The target was RidA, an enamine deaminase from Micrococcales. Its site combined helices and strands bearing many nonpolar side chains with neighbouring loops, one of them near the start of the chain.

The target sequence: MEITHLNPPSLHRSPAFSQGVLVTGAHDTLYVGGQNGVDADGVVVDGGLGPQTRRAMQNLLAVLAEAGADQTNVVSLTITLVAGADATEGYQASAEVWGRHATTVQVIQVAGFANPAFVVEVSAIAAIPVSA

The starting binder, a nanobody: QVQLVESGGGLVQAGGSLRLSCAASGSTDSIIEMGWYRQAPGKQRELVAVIDNFGETIYADSVEGRSTISSDNAKNTVYLQLSSLKPEDTAVYYCNAESGIFFSAQFPKQYWGQGTQVTVSS

A model of the two together, with the target as the first chain:
């Protein structure tokens, strides 16, 4: 498996993301479903966007770890947050847990989630090397 | 609000060196990266170098191997060291800061300095 980051010089460049990611060779594909700021009992954590983002990212990492993966395997990251949330708080919380691992990223603002207590949801696609 | 103040520009001979500084003040907690762009007369503004909060950097091909971007978080200041300067490096150099919503593929807000002139004589 080989992961190639594609950043055409004609497009905006940032250390925070890649414009594209190409995966070549044999690999498993992991689809991580939407993770919210909930504990093991499904209870929404207190404190709004910061605490919910920290827990959602931790839950994402936990799913990756079940497949023997970490954030370096993630080739697509989607972050959905409720409009009007403090973007600085969300950024700081995600940076504390995720760090800076450049991949393809979408950040989308929505009117709300099916559970109105949610203010953030994160999902990912990961590429995992196959055992020889 | 973020204010950016550049310094260190001036006239320099070809083959020489300059160190540009950019001090950020105001609501700096939301800044995810800072960098330098330049614009020569009659040309589009182009990237020179960017550094993020983790120390990761990007350099334009035109200055790679001749430039170093660094940061001093205690002073909210970013530096661009340029060496082996050429007449084609003559431009107004602008400090840039980007604030992020998240690991943003979006460019939600950019702040620009007033620019500092760098002139390289042959």
């Amino acid at each position: 498996m080989e992961i190639t980051h594609l950043n055409p010089p004609s497009l905006h460049r940032s250390p925070a993301f890649s414009q594209g990611v190409l995966v070549t060779g044999a690999h498993d594909t992991l689809y991580v479903g939407g993770q919210n700021g909930v504990d093991a009992d499904g209870v929404v954590v207190d404190g709004g966007l910061g605490p919910q983002t920290r827990r959602a990212m931790q839950n994402l990492l936990a799913v990756l770890a079940e497949a023997g993966a970490d954030q370096t395997n993630v080739v697509s990251l989607t972050i959905t947050l409720v409009a009007g949330a403090d973007a600085t708080e969300g950024y700081q919380a995600s940076a504390e847990v995720w760090g800076r691992h450049a991949t393809t990223v979408q950040v989308i603002q929505v009117a709300g989630f099916a559970n109105p207590a949610f203010v953030v949801e994160v999902s990912a696609i990961a590429a995992i090397p196959v055992s020889a | 609000q973020v204010q950016l103040v550049e310094s260190g520009g001036g006239l320099v001979q070809a083959g020489g060196s300059l160190r540009l500084s950019c001090a950020a003040s105001g609501s700096t907690d939301s800044i995810i990266e800072m960098g330098w762009y330049r614009q020569a007369p009659g040309k589009q503004r182009e990237l020179v170098a960017v550094i993020d909060n983790f120390g990761e950097t990007i350099y334009a091909d035109s200055v790679e191997g001749r430039s170093t971007i660094s940061s001093d978080n205690a002073k909210n200041t970013v530096y661009l060291q340029l060496s082996s300067l050429k007449p084609e490096d003559t431009a107004v150099y602008y400090c840039n800061a980007e604030s992020g919503i998240f690991f943003s593929a979006q460019f939600p807000k950019q702040y620009w300095g007033q620019g500092t002139q760098v002139t390289v004589s042959s």

All structures and binding outcomes here were computed, and none was measured. Numbering runs sequentially along each chain, not by an antibody scheme, and residues belong to the binder unless marked as the target's. Each mutant was made from, and compared with, the best design so far, called the parent.

The first mutant changed V to W at position 50, in CDR2, and S to Y at 104, in CDR3. V50 had rested on target P15, while S104 had grazed target F17 and V107. The pair was predicted to be severely damaging. No reliable complex emerged, so crowding by either larger ring was only a possible explanation.

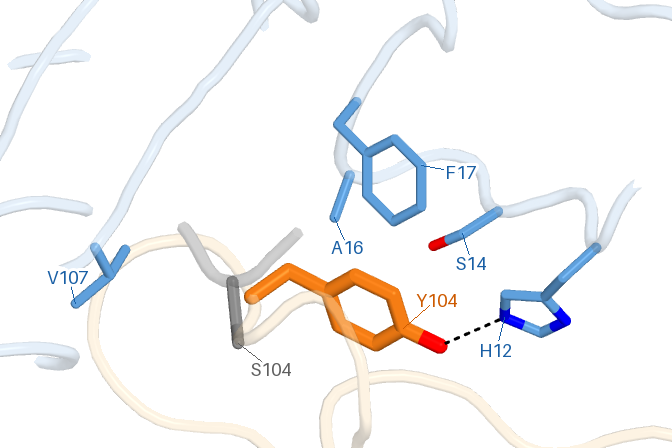
S to Y at 104 near target F17 and V107, with the old side chain gray, the new one orange and target residues blue. Here and below, any dashes link polar atoms that lie close in one sampled model; the text follows the consensus of the predictions, so the two can differ.

The next mutant combined I to L at 58, F to W at 102, F to P at 103 and A to P at 105. I58 had lain along target R13, S14 and P15, and F102 in a pocket including target I79, L81 and V107. F103 had touched target L77, A95, W98 and V105, and A105 had brushed target F17. This set was predicted to be advantageous and became the parent. L58 kept the same partners, W102 reached target Y91 from the pocket, P103 met target A16 and Y91, and P105 met target F17 and V105. The prolines may have stiffened CDR3 around a larger anchor, though no substitution could be credited alone.

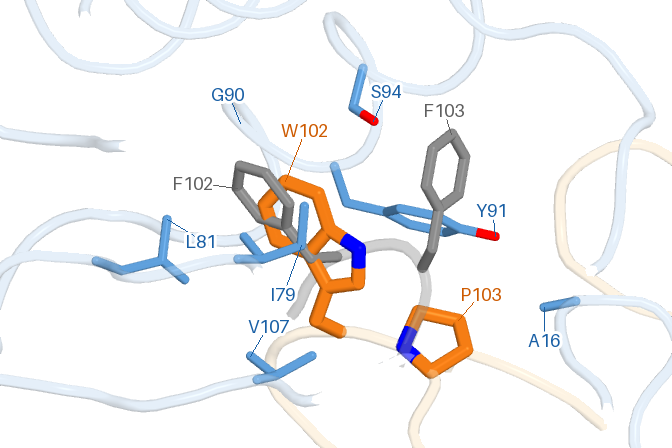
F to W at 102 and F to P at 103, with target A16, I79, L81, Y91 and V107.

Within CDR3, P then went to F at 103, P to T at 105, Q to N at 106 and F to Q at 107. Alongside the proline contacts just described, Q106 had skimmed target Q106 and V107, and F107 had leaned on target H12. The prediction was heavily damaging. F103 kept target Y91, but the other new residues held no lasting contact, suggesting that the loop had lost its fit.

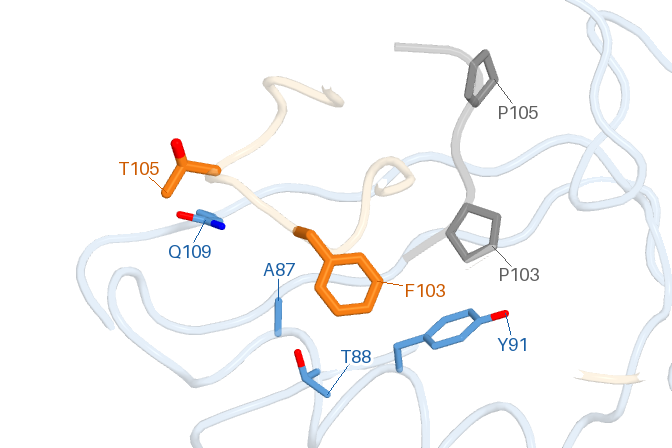
P to F at 103 and P to T at 105, the old binder overlaid on the new pose, with target A87, T88, Y91 and Q109.

A single substitution, L to E at 58, replaced the leucine lying along target R13 to P15. It was predicted to be damaging. E58 formed a salt bridge with target R13, but the binder shifted and F54 lost target Y91 and Q92. The charge pair apparently did not repay the lost packing.

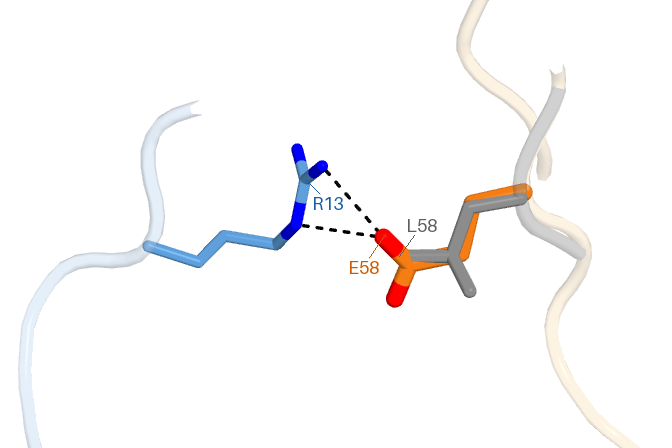
L to E at 58 beside target R13, the old binder overlaid on the new pose.

Another mutant carried F to N at 54, L to I at 58, S to G at 104 and P to D at 105. F54 had covered target Y91, Q92 and A95, L58 target R13 to P15, S104 target V107, and P105 target F17 and V105. Together these were predicted to be very damaging, and no dependable pose was found. Placing polar groups against largely nonpolar patches was a plausible cause.

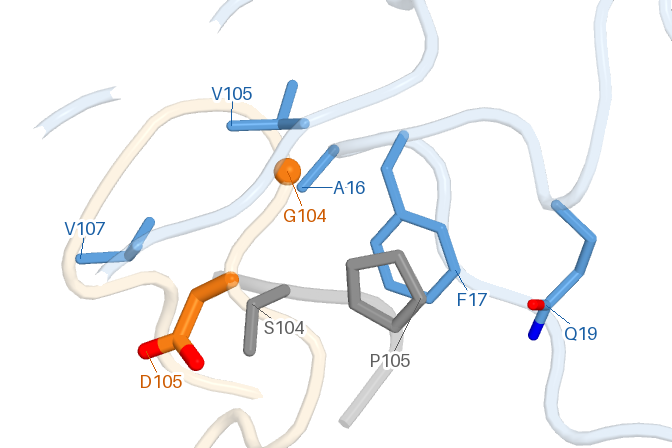
S to G at 104 and P to D at 105, with target F17, Q19, V105 and V107.

On its own, P to K at 105 replaced the ring touching target F17 and V105. The predicted effect was damaging. Lysine made a hydrogen bond to target Q19 but gave up that packing, and S104 lost target V107. A compact, rigid residue probably suited this spot better.

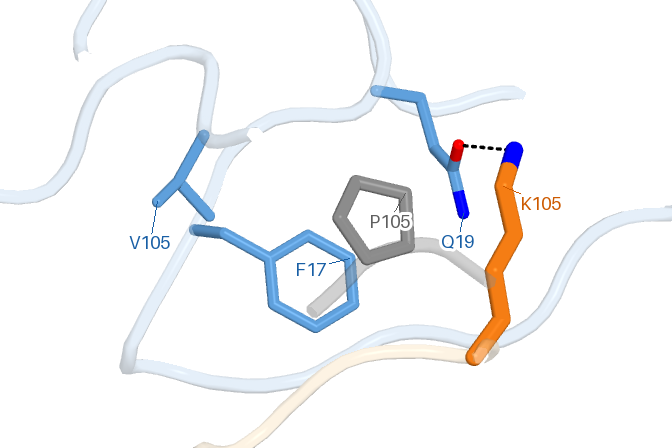
P to K at 105, with target F17, Q19 and V105.

Next, W to M at 102 altered the residue in the target's I79 and L81 pocket, and P to L at 105 the one on target F17 and V105. This was predicted to be strongly damaging. With no trustworthy pose, contacts could not explain it, but both replacements were nonpolar, hinting that shape mattered too.

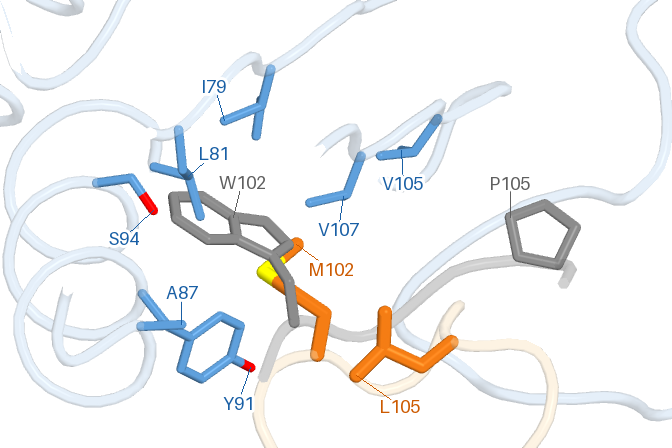
W to M at 102 and P to L at 105, with target I79, L81, Y91 and V105.

In CDR2, N became I at 53 and E became D at 56. N53 had no stable partner in the parent, whereas E56 had touched target P15 and formed a salt bridge with target R100. Predicted to be advantageous, both were carried forward. D56 preserved those contacts, and I53 settled against target Y91 and Q92. The added helix packing could have helped, although the substitutions were not tested separately.

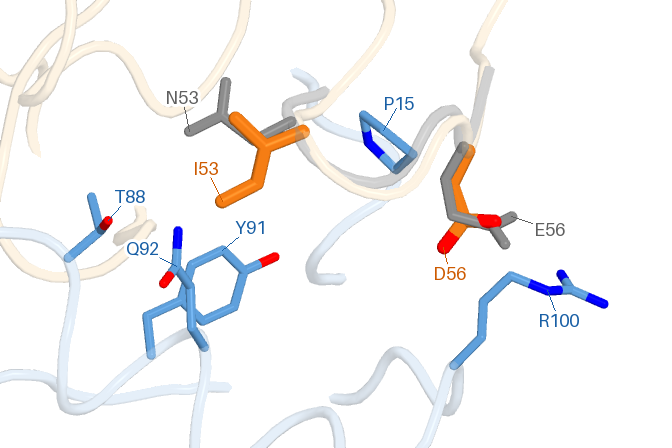
N to I at 53 and E to D at 56, with target P15, Y91, Q92 and R100.

I to P at 101 changed a residue that had spanned target L81, A85, D86, A87 and Q109. The mutant was predicted to be advantageous and became the parent. P101 touched only target L81 and D86, and W102 lost target L81, so contacts did not explain the gain. Proline may have favored the loop's bound shape.

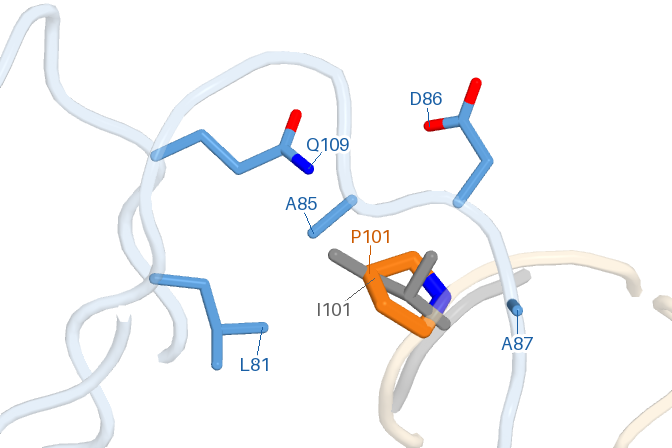
I to P at 101, with target L81, A85, D86, A87 and Q109.

Then came E to W at 33, F to L at 54, D to G at 56 and P to I at 105. E33, in CDR1, had hydrogen-bonded to target S14, F54 had lain on the target's Y91 helix, D56 had paired with target R100, and P105 had touched target F17 and V105. The combination was predicted to be severely damaging. The hydrogen bond and salt bridge vanished, L54 kept only target A95, and I105 made glancing contacts. The losses probably added up.

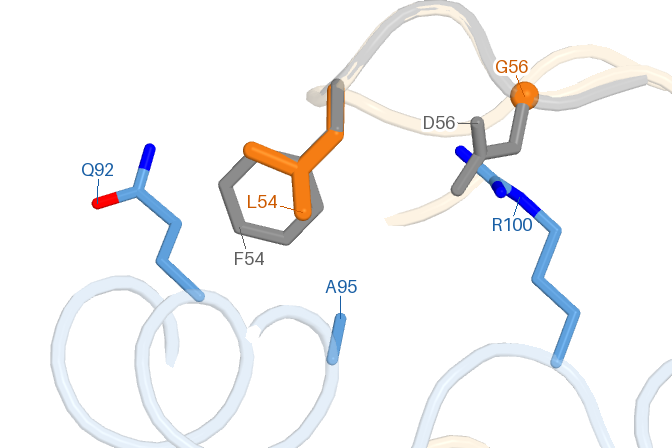
F to L at 54 and D to G at 56, the old binder overlaid on the new pose, with target Q92, A95 and R100.

I to S at 53 and P to S at 105 replaced one residue resting on target Y91 and Q92 and another on target F17 and V105. The outcome was predicted to be highly damaging. S105 gained hydrogen bonds to the backbone of target V105, but S53 scarcely reached target Y91. The new bonds seemingly could not offset reduced packing or rigidity.

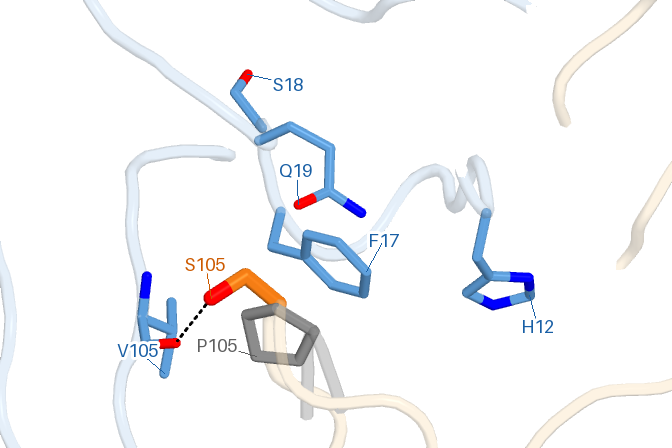
P to S at 105, with target F17, S18, Q19 and V105.

E to N at 98 came with P to W at 105. E98 had hydrogen-bonded to target H12, and P105 had sat on target F17 and V105. The pair was predicted to be damaging. The shorter N98 hardly reached target H12, and W105 retained only target F17. Either loss could have been responsible.

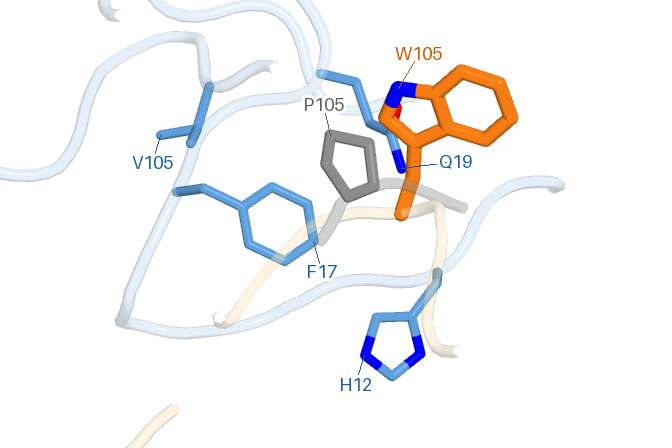
P to W at 105, with target H12, F17, Q19 and V105.

D to R at 29 changed a residue at the fringe of target T88, while L to F at 58 changed the one along target R13 to P15. This mutant's predicted effect was damaging. R29 stayed marginal and F58 kept only target R13, suggesting that the flat ring followed this loop less well than leucine.

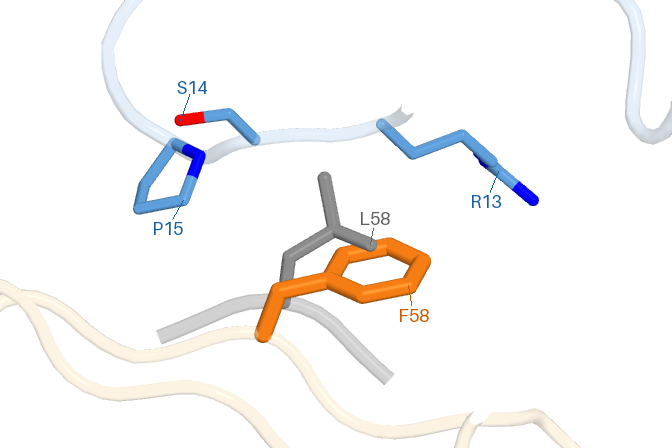
L to F at 58, with target R13, S14 and P15.

I to L at 32 was paired with P to L at 103. I32 had touched target T88, and P103 target A16, F17 and Y91. The substitutions were predicted to be tolerated, with essentially no change, and the parent was retained. L32 met target Y91 instead, and L103 kept target A16 and Y91, perhaps an even trade of nonpolar contacts.

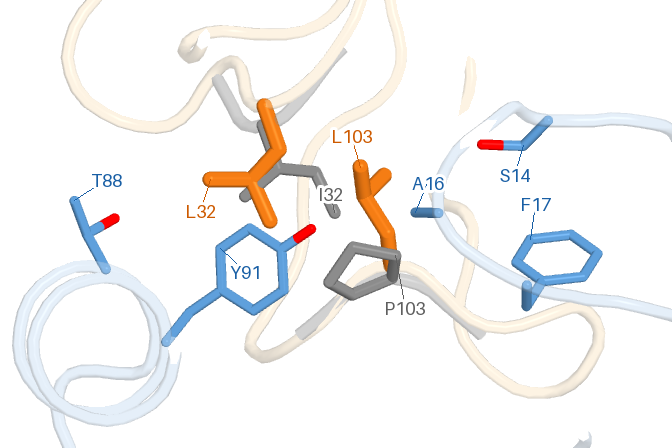
I to L at 32 and P to L at 103, with target A16, F17, T88 and Y91.

F to V at 54 arrived with P to L at 108. F54 had contacted target Y91, Q92, A95 and R100, while P108 had no regular partner. Predicted to be advantageous, this mutant became the parent. V54 kept the helix contacts, D52 gained a hydrogen bond to target Y91, and I53 reached target T88. The smaller valine may have let CDR2 sit closer, though L108, still without steady contact, could have acted indirectly.

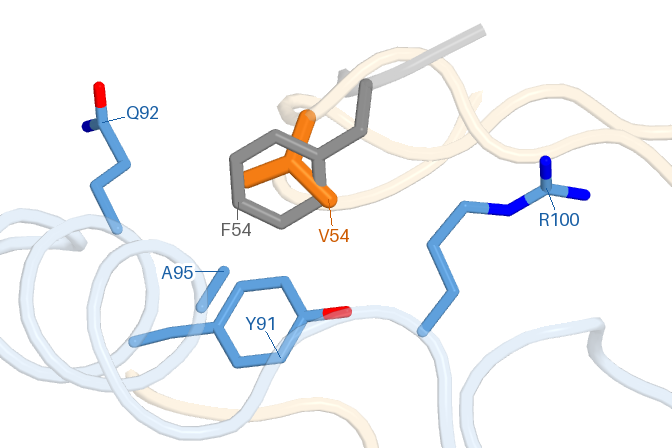
F to V at 54, with target Y91, Q92, A95 and R100.

P to N at 105 replaced a proline that now lay on target V105 and hydrogen-bonded through its backbone to target Q19. It was predicted to be damaging. N105 made hydrogen bonds with target S18, Q19 and V105, but P101 lost target D86 and P103 lost target F17. As with lysine, polar bonds seemed worth less than proline's hold on the loop.

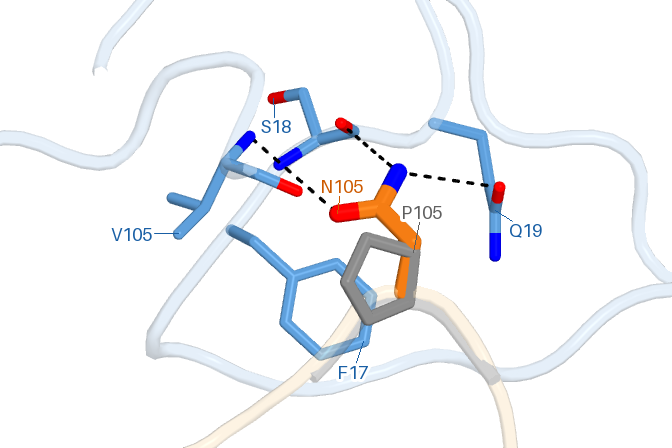
P to N at 105, with target F17, S18, Q19 and V105.

The best design was therefore the parent carrying I53, V54, D56, L58, P101, W102, P103, P105 and L108. It was predicted to bind far better than the starting nanobody, with a confidently modelled interface.

Its sequence: QVQLVESGGGLVQAGGSLRLSCAASGSTDSIIEMGWYRQAPGKQRELVAVIDIVGDTLYADSVEGRSTISSDNAKNTVYLQLSSLKPEDTAVYYCNAESGPWPSPQFLKQYWGQGTQVTVSS

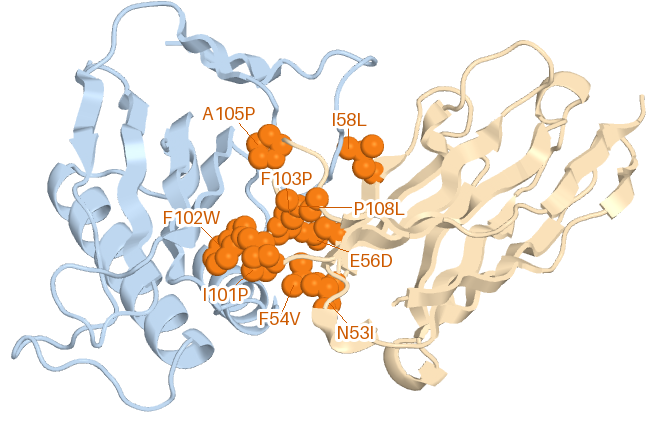
The final complex, with the target pale blue, the binder pale orange and side chains that differ from the start as orange spheres.

Against this target, the predictions favored a large aromatic residue at binder position 102, in the pocket lined by target I79, L81, Y91 and V107. They favored prolines around it at 101, 103 and especially 105, although leucine at 103 was tolerated in one pairing. In CDR2, they favored branched nonpolar residues at 53 and 54 against the target's Y91 helix, an acid at 56 facing target R100, and leucine at 58 along target R13 and P15. The best design also kept hydrogen bonds from E33 and E98 to target S14 and H12. The predictions argued against adding bulky rings at 50 and 104 together, putting glutamate at 58, or trading the proline at 105 for extra hydrogen bonds.